Student: The target is NifW, the nitrogenase-stabilizing/protective protein from Exiguobacterium.

Its sequence is: MDKSYFEGHEALIADVYRSFTRQFHALPTHRRTKRQLRNLAFSVIRQARPTYEERTVLYAYFAEFFRAVEEGQDEEIAFYKQIAQ

The starting minibinder is: GISEKEFQKRFKKIEKKVKKLLKTVKEDGDEDEISKLIWSILADLLSLLFATGSPKNKKKVVKGLEFMAPLAHDPEYMKEVARNS

In silico complex, binder last:
Amino acid sequence: MDKSYFEGHEALIADVYRSFTRQFHALPTHRRTKRQLRNLAFSVIRQARPTYEERTVLYAYFAEFFRAVEEGQDEEIAFYKQIAQ
Amino acid sequence: GISEKEFQKRFKKIEKKVKKLLKTVKEDGDEDEISKLIWSILADLLSLLFATGSPKNKKKVVKGLEFMAPLAHDPEYMKEVARNS
Repeated sequence: MDKSYFEGHEALIADVYRSFTRQFHALPTHRRTKRQLRNLAFSVIRQARPTYEERTVLYAYFAEFFRAVEEGQDEEIAFYKQIAQ
Repeated sequence: GISEKEFQKRFKKIEKKVKKLLKTVKEDGDEDEISKLIWSILADLLSLLFATGSPKNKKKVVKGLEFMAPLAHDPEYMKEVARNS
């Protein structure tokens, strides 16, 4: 996916990602699994009440982030975290 | 964009994943597999949306995203859809 797609959406991504990480770390340690990460992203996106375009961007962001995590691609993981600052 | 042949190949693969998702849900299958399939389907749809130059094919992918979004956000609705599939 073209990483320029996220340009202009950084504030949205940062807000949602911050909520995502906060809620993930509020889980008990034994529930902090990859499965729970994936499920939590849907919940956080829903909570943001996004427009259609915003939801598409958030889906793209998390889909690429989770792909990078699953493939162990440390540089891409860092890139997606950087976008969310 | 990609050729019509490549689009149809990729879209058919996504349809197979949706069929697998609904079957897994109907059979009360593994929650981790369900979670991974949902994000995999979303990733494939989004990748295909940006790869196709055809307005007709973009519309087809958008309808796929509209089908997937409520399933991704509502586990009880997903069970209902799977039951009726």

Every structure here, like every gain, loss or tie, is computed rather than measured.

Is the binder variant D32→L/F50→I predicted to improve on the starting design?

Tutor: No, it is a large step backward. Originally, binder D32 forms a salt bridge and a backbone hydrogen bond with target R38, while F50, farther along helix 2, rests against target M1 and Y5. The variant cannot be placed reliably on the target. Leucine's lack of charge may contribute, but the two mutations cannot be judged separately.

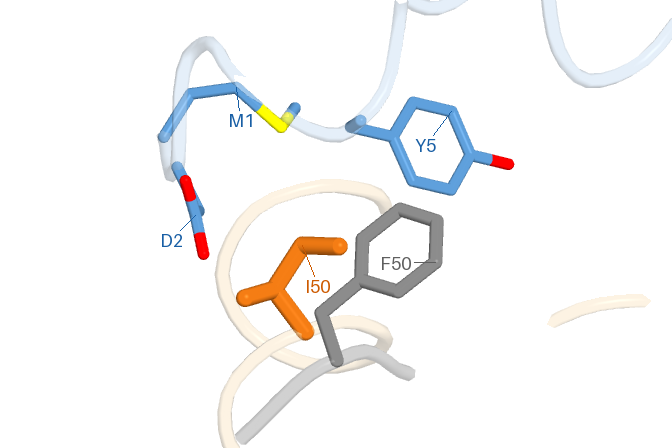
Binder F50→I beside target M1, D2 and Y5, with the old side chain gray, the new one orange and target residues blue. Each close-up shows one of several predicted models, with close polar atoms joined by dashes; a bond that most other predictions lack is treated as absent in the text.

Student: After D32→S/I38→V/A72→F, does predicted binding go down?

Tutor: Yes, sharply, and no dependable pose emerges. In the incumbent, I38 on helix 2 and A72 on helix 3 both touch target F42. Shrinking one and enlarging the other could spoil that shared fit, while serine removes the charge facing target R38.

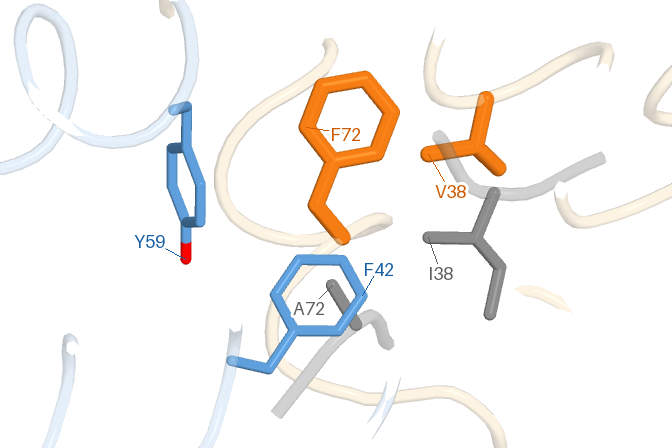
Binder A72→F and I38→V with target F42 and Y59.

Student: Does K36→H/W39→L weaken the modelled interaction?

Tutor: Yes, greatly, leaving the binder's placement uncertain. Binder K36 lies against target R38. Binder W39 hydrogen-bonds to that arginine's backbone and fills a broad patch formed by target R38, A41, F42, Y59, F62, A63 and F66. Leucine may cover this aromatic surface poorly, though its effect is mixed with the histidine's.

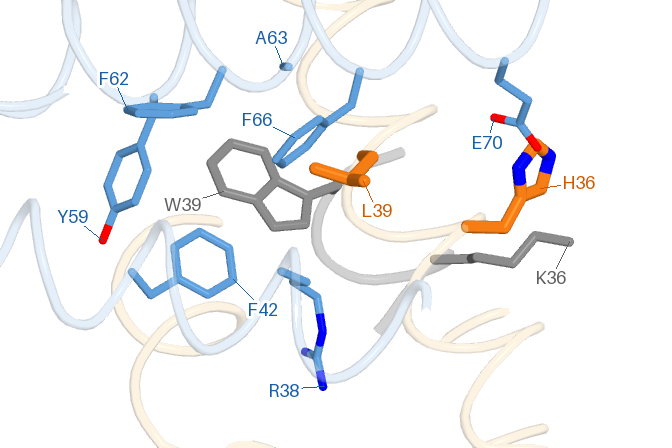
Binder W39→L and K36→H with target R38, F42, Y59, F62 and F66.

Student: Suppose someone swaps in K36→E/L46→A/H73→E. Is that a predicted upgrade?

Tutor: No, more of a wash, so the incumbent stays. Binder E36 only grazes target R38, and A46 keeps target A60 but loses Y59. Binder E73 gives up histidine's contact with target F42, retains a hydrogen bond to Y59 and adds a salt bridge to R55. Meanwhile, binder D32 switches its salt bridge from target R38 to R35. Gains and losses plausibly cancel.

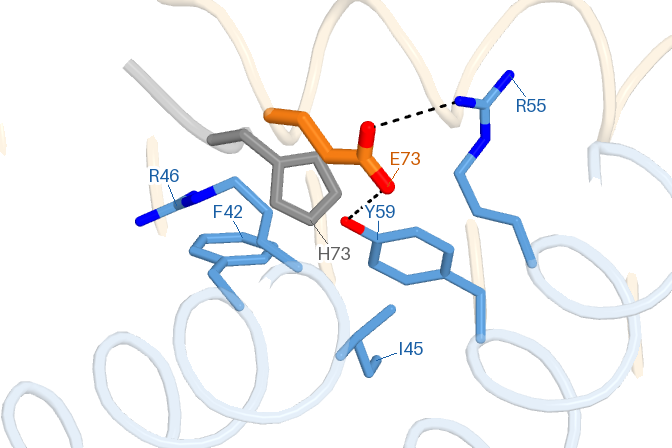
Binder H73→E among target F42, I45, R46, R55 and Y59.

Student: With S35→W/I38→M/W39→F, is binding expected to tighten or loosen?

Tutor: To loosen considerably, with no trustworthy pose. The incumbent's small S35 hydrogen-bonds to target R38 and N39, and its I38 and W39 both meet target F42. A bulky tryptophan at 35 could disrupt those bonds, but three neighbours change together, so none can be blamed alone.

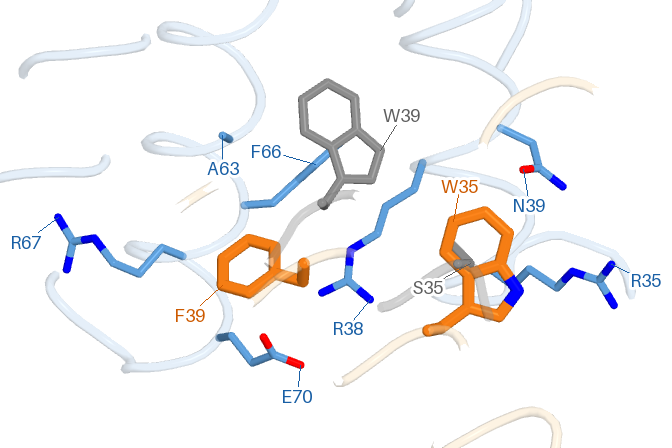
Binder W39→F and S35→W near target R35, R38, N39 and F66.

Student: Is K36→D/L42→G/F50→L predicted to beat the incumbent?

Tutor: No, it falls far behind, and its contacts cannot be read reliably. The original side chains touch target R38, F42 and the M1/Y5 pair, respectively. Glycine removes a hydrophobic side chain and tends to destabilize helices, making it one plausible cause.

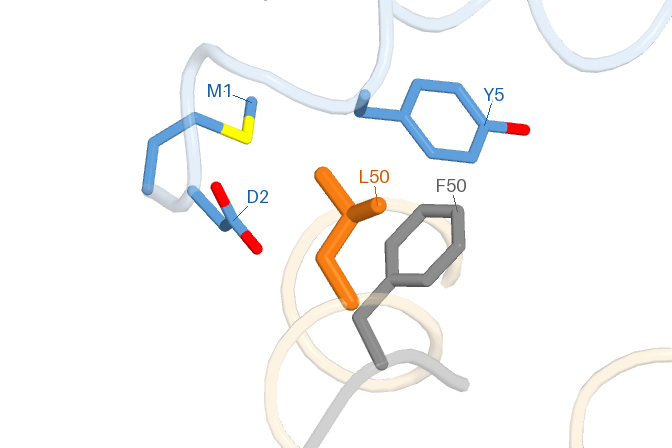
Binder F50→L beside target M1, D2 and Y5.

Student: After S35→T/W39→Q, does computed binding drop?

Tutor: Yes, steeply, and the binder finds no convincing position. Glutamine puts a polar amide where tryptophan meets the target's aromatic patch, which probably suits it poorly. Threonine keeps a hydroxyl, but its branching could disturb the hydrogen bonds to target R38 and N39.

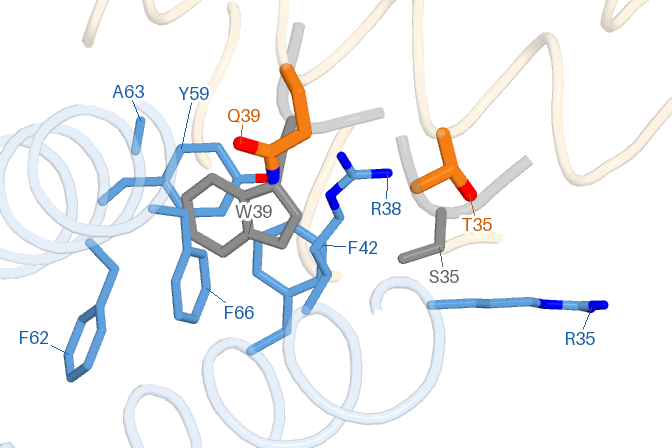
Binder W39→Q and S35→T with target R38, F42, Y59, F62 and F66.

Student: Does F50→N weaken the predicted interaction?

Tutor: No, it tightens greatly, and this design becomes the incumbent. Phenylalanine rests on target M1 and Y5, whereas asparagine only brushes target M1, D2, K3 and E64. A small polar residue may suit those largely charged surroundings better.

The binder also shifts. Its L46 reaches target E64, its A69 meets target T56, and its A72 gains a backbone hydrogen bond with target R46. Hydrogen bonds from binder D32 and S35 to target R38 disappear, as does the contact of binder L42 with target F42. The benefit may therefore come from the overall reseating.

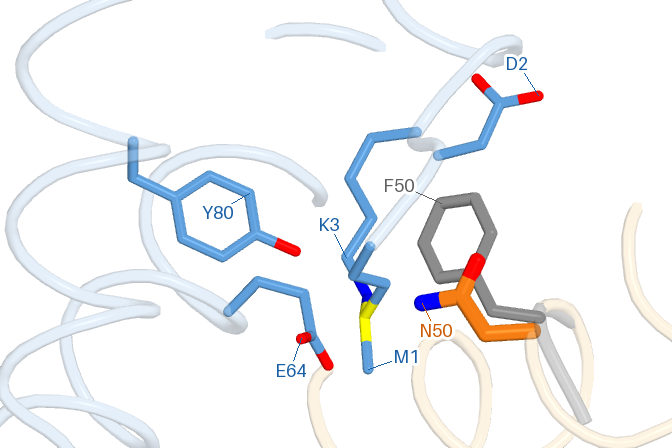
Binder F50→N near target M1, D2, K3 and E64, with the old binder overlaid on the new pose.

Student: Suppose H73→I/P75→W goes in next. Would that upgrade predicted binding?

Tutor: No, it is a severe downgrade, without a reliable pose. Binder H73 nestles among target I45, R46, P50, R55 and Y59, hydrogen-bonding to the tyrosine, while P75 on helix 4 touches target R46. Branched isoleucine may fit that site badly, or tryptophan may crowd its edge.

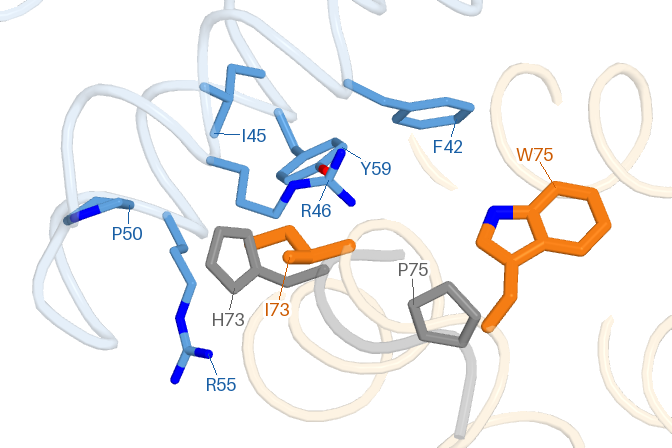
Binder H73→I and P75→W with target I45, R46, P50, R55 and Y59.

Student: With A69→T/H73→D, is modelled binding tighter or looser?

Tutor: Much looser, by the look of it, and the placement is unresolved. Binder A69 sits against target R55 and T56, where threonine may lack room. Aspartate complements the nearby arginines in charge, but may be too short to replace histidine's packing.

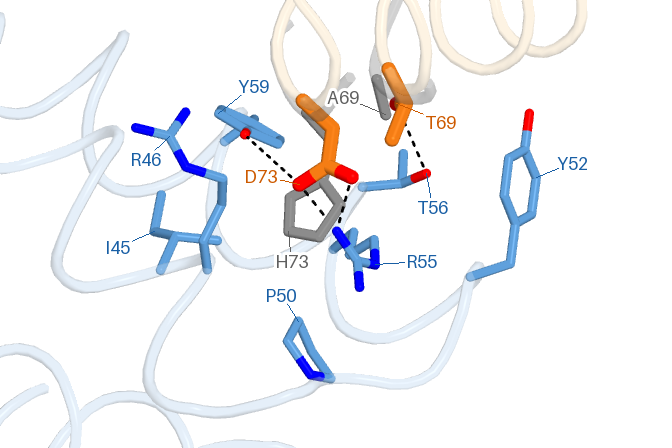
Binder H73→D and A69→T with target R46, R55, T56 and Y59.

Student: Is S47→E/P70→S/A72→M a predicted improvement?

Tutor: No, a big step backward, despite added contacts. Binder S70 hydrogen-bonds to target R55, which proline only skims. Binder M72 adds target F42 but loses the backbone hydrogen bond with R46, and binder H73 loses target I45. Like the serine before it, E47 grazes target E64, now bringing like charges together. These costs might matter, but the contacts do not clearly explain so large a fall.

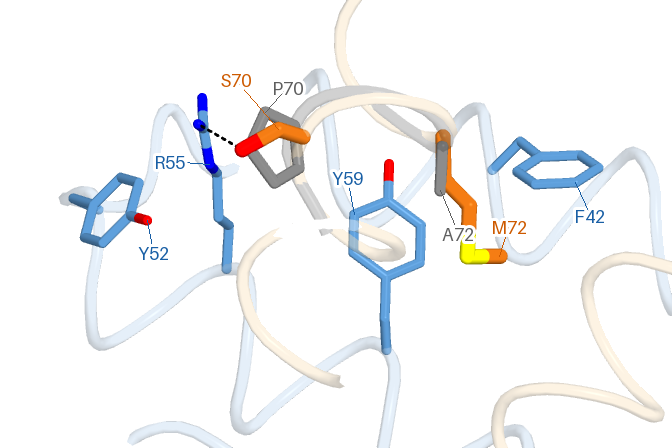
Binder A72→M and P70→S with target F42, Y52, R55 and Y59.

Student: After A43→I/N50→M/A72→L, does expected binding go down?

Tutor: Yes, a long way, and no credible pose remains. Binder A43 lightly touches target A63, E64 and R67, and binder A72 sits against target Y59. Larger side chains could push the helices off the target, while methionine makes position 50 hydrophobic again.

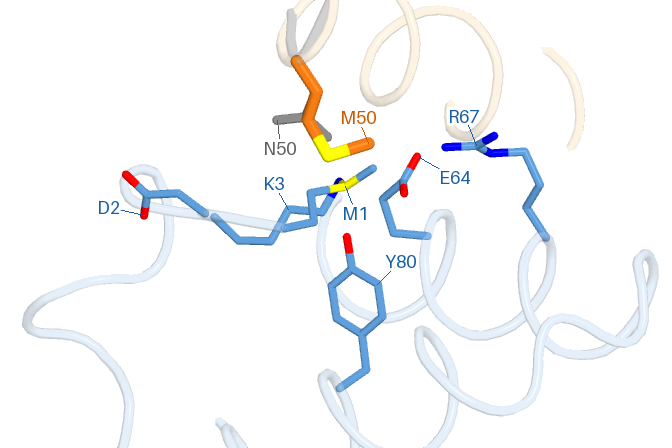
Binder N50→M near target M1, D2, K3 and E64, with the variant overlaid on the earlier pose.

Student: Does L42→P/A43→L/A72→V weaken the computed interaction?

Tutor: Yes, drastically, leaving no dependable contacts to inspect. In the incumbent, L42 and A72 both lean on target Y59. Proline lacks the backbone hydrogen a helix needs and may kink helix 2, and enlarging the two alanines could add crowding.

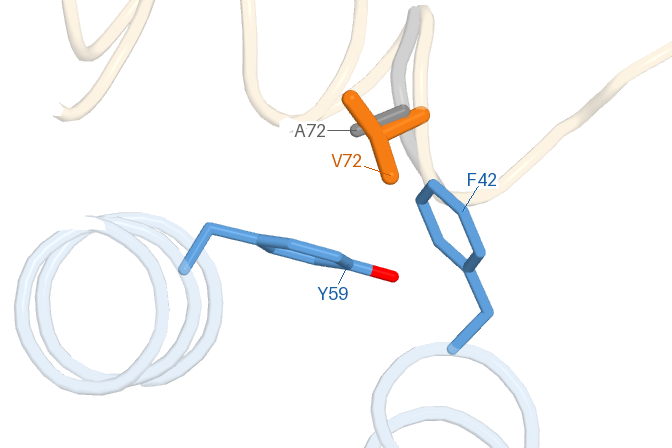
Binder A72→V beside target F42 and Y59, with the variant overlaid on the earlier pose.

Student: Suppose the swap is D32→T/N50→L. Is an upgrade expected?

Tutor: No, a heavy downgrade, with the docking uncertain. The incumbent's D32 forms a salt bridge with target R35, which threonine cannot reproduce. Leucine replaces a polar group near target D2, K3 and E64 with a greasy one. Either change could be responsible.

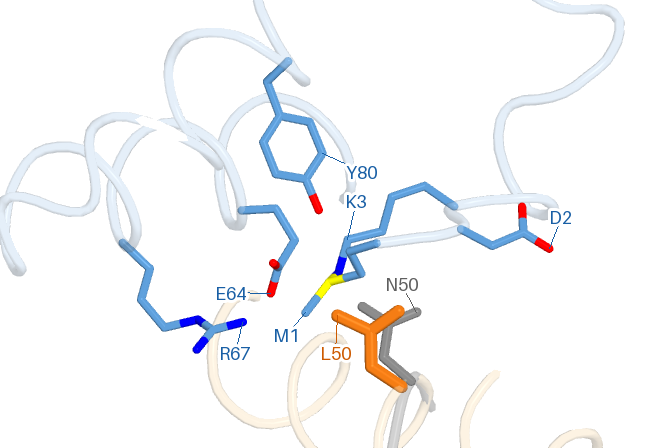
Binder N50→L near target M1, D2, K3 and E64, with the variant superimposed on the earlier pose.

Student: With K36→Q, does predicted binding tighten or loosen?

Tutor: It loosens. Lysine lies against target R38, while glutamine hardly reaches it. Removing a positive charge beside arginine might look helpful, but lysine's long chain seems to provide useful packing. K36→E also thins that contact in the earlier tied design, where other changes may compensate.

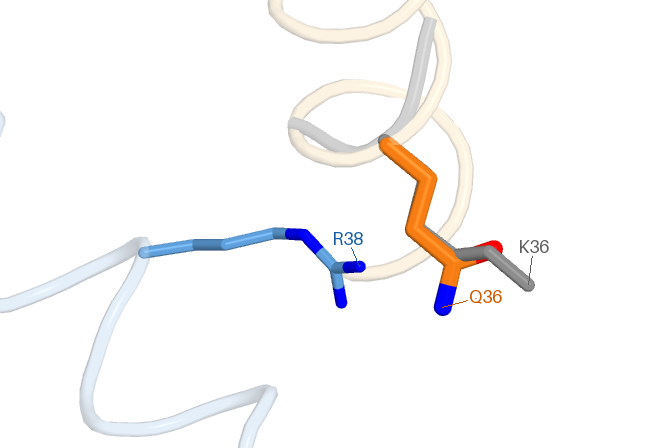
Binder K36→Q beside target R38.

Student: Is W39→F/S40→D/S47→Q predicted to improve on the incumbent?

Tutor: Yes, an improvement, and all three mutations carry forward. Binder F39 still meets target R38, F42, F62, A63 and F66, so a smaller aromatic ring appears sufficient. Binder Q47 packs against target E64 and R67, where serine merely brushes E64. Position 40 has no consistent contact before or after. Binder S35 also regains its hydrogen bond to target R38, and binder L46 reaches target Y5. Glutamine's longer reach may help, but its contribution is not isolated.

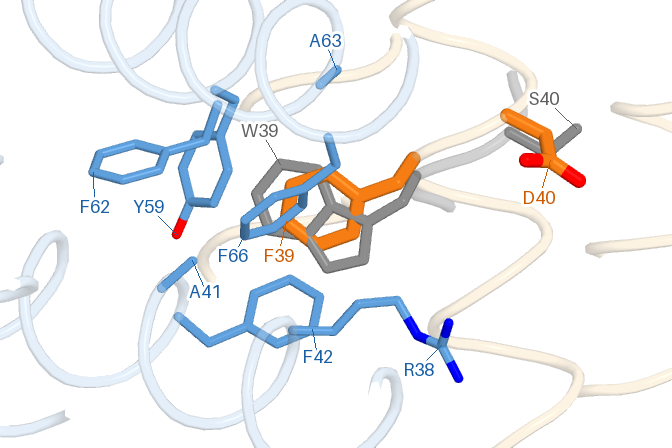
Binder W39→F and S40→D with target R38, F42, Y59, F62, A63 and F66.

Student: After P70→G/E80→K, does modelled binding go down?

Tutor: No, it goes up instead, making this the incumbent. Position 70 only skims target R55 with either residue, and position 80, on helix 4, has no stable target contact. Elsewhere, binder E66 gains target Y52 and binder A69 gains target Y59, while H73 loses its backbone hydrogen bond with target R46. Helix 3 may settle differently, but the mutated residues' own contacts do not explain the gain.

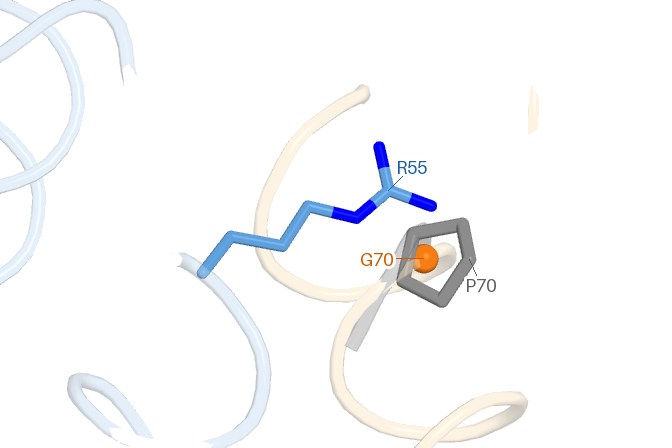
Binder P70→G beside target R55.

Student: Does H73→M weaken the predicted interaction?

Tutor: No, it is essentially unaffected, and the incumbent keeps H73. Methionine retains packing against target R46, P50, R55 and Y59, losing I45 and the hydrogen bond to Y59 but gaining a backbone bond with R46. Binder A72 adds contact with target F42 and a backbone bond with Y59, while binder Q47 loses its packing against target E64. Histidine thus seems replaceable by a long, flexible side chain.

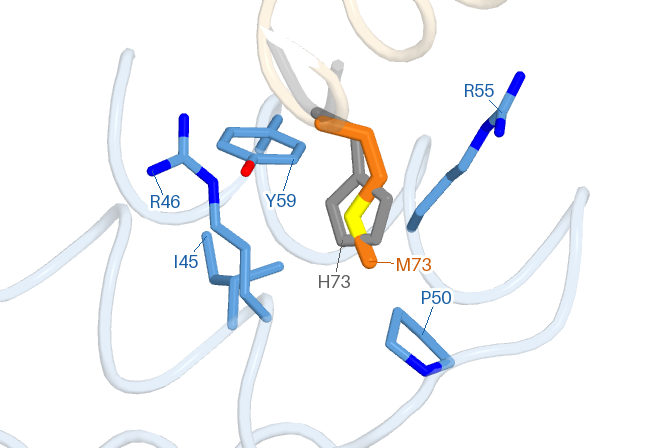
Binder H73→M among target I45, R46, P50, R55 and Y59.

Student: Suppose someone introduces L65→R/A72→Q. Would computed binding get an upgrade?

Tutor: No, a major downgrade, with no reliable placement. Binder L65 rests on target Y5, and A72 fits against target Y59 with a backbone hydrogen bond to R46. Arginine brings charge into a hydrophobic contact and glutamine adds bulk at a close approach, so both are plausible causes.

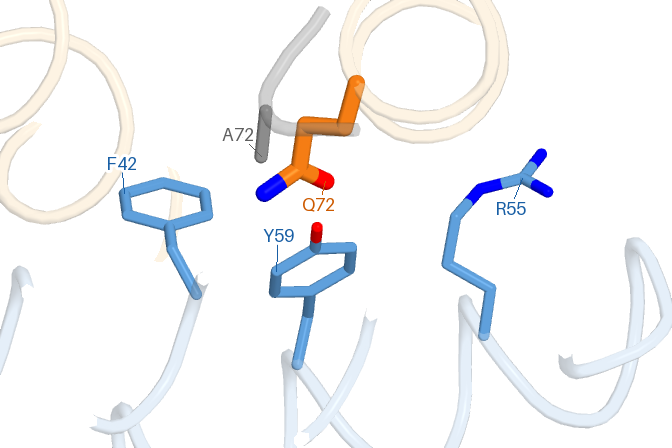
Binder A72→Q with target F42, R55 and Y59.

Student: Which design is best overall?

Tutor: The one carrying W39→F/S40→D/S47→Q/N-for-F at 50/P70→G/E80→K, built by adding the later successful sets to F50→N. It is predicted to bind far better than the start, with a confidently modelled interface.

Its sequence is: GISEKEFQKRFKKIEKKVKKLLKTVKEDGDEDEISKLIFDILADLLQLLNATGSPKNKKKVVKGLEFMAGLAHDPEYMKKVARNS

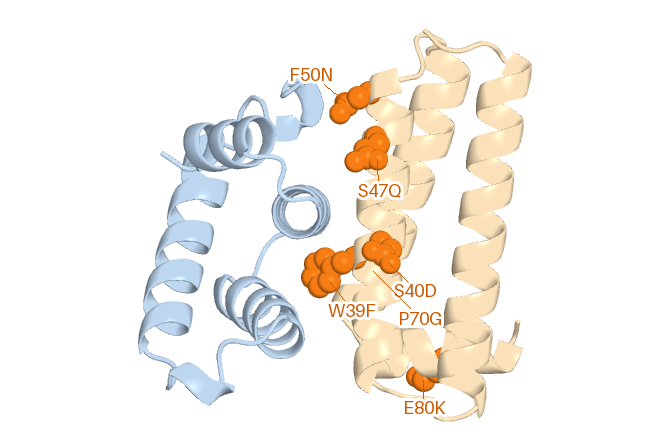
The whole final complex, with the target pale blue, the binder pale orange and side chains that differ from the start as orange spheres.

Student: What does this target want from a binder?

Tutor: On binder helix 2, the predictions favor an aromatic residue at 39, phenylalanine or tryptophan, against target F42, Y59, F62 and F66. Binder I38, L42 and L46 extend that hydrophobic face. Polar residues flank it: binder D32 and S35 engage target R38, binder D44 pairs with target R67, and binder Q47 hydrogen-bonds to target E64 and R67. Lysine is preferred to glutamine at 36, and the clearest single gain comes from asparagine replacing phenylalanine at 50.

On helix 3, they favor small alanines at 69 and 72, close to target Y59, and a side chain at 73 that reaches target R46, R55 and Y59. Histidine and methionine serve about equally there, and glutamate is tolerated in one combination.

They disfavor designs with a nonaromatic residue at 39, a hydrophobic one at 50, anything larger than alanine at 72, or glycine or proline at 42. Most of those warnings come from combined mutations, so they are patterns whose individual causes remain uncertain.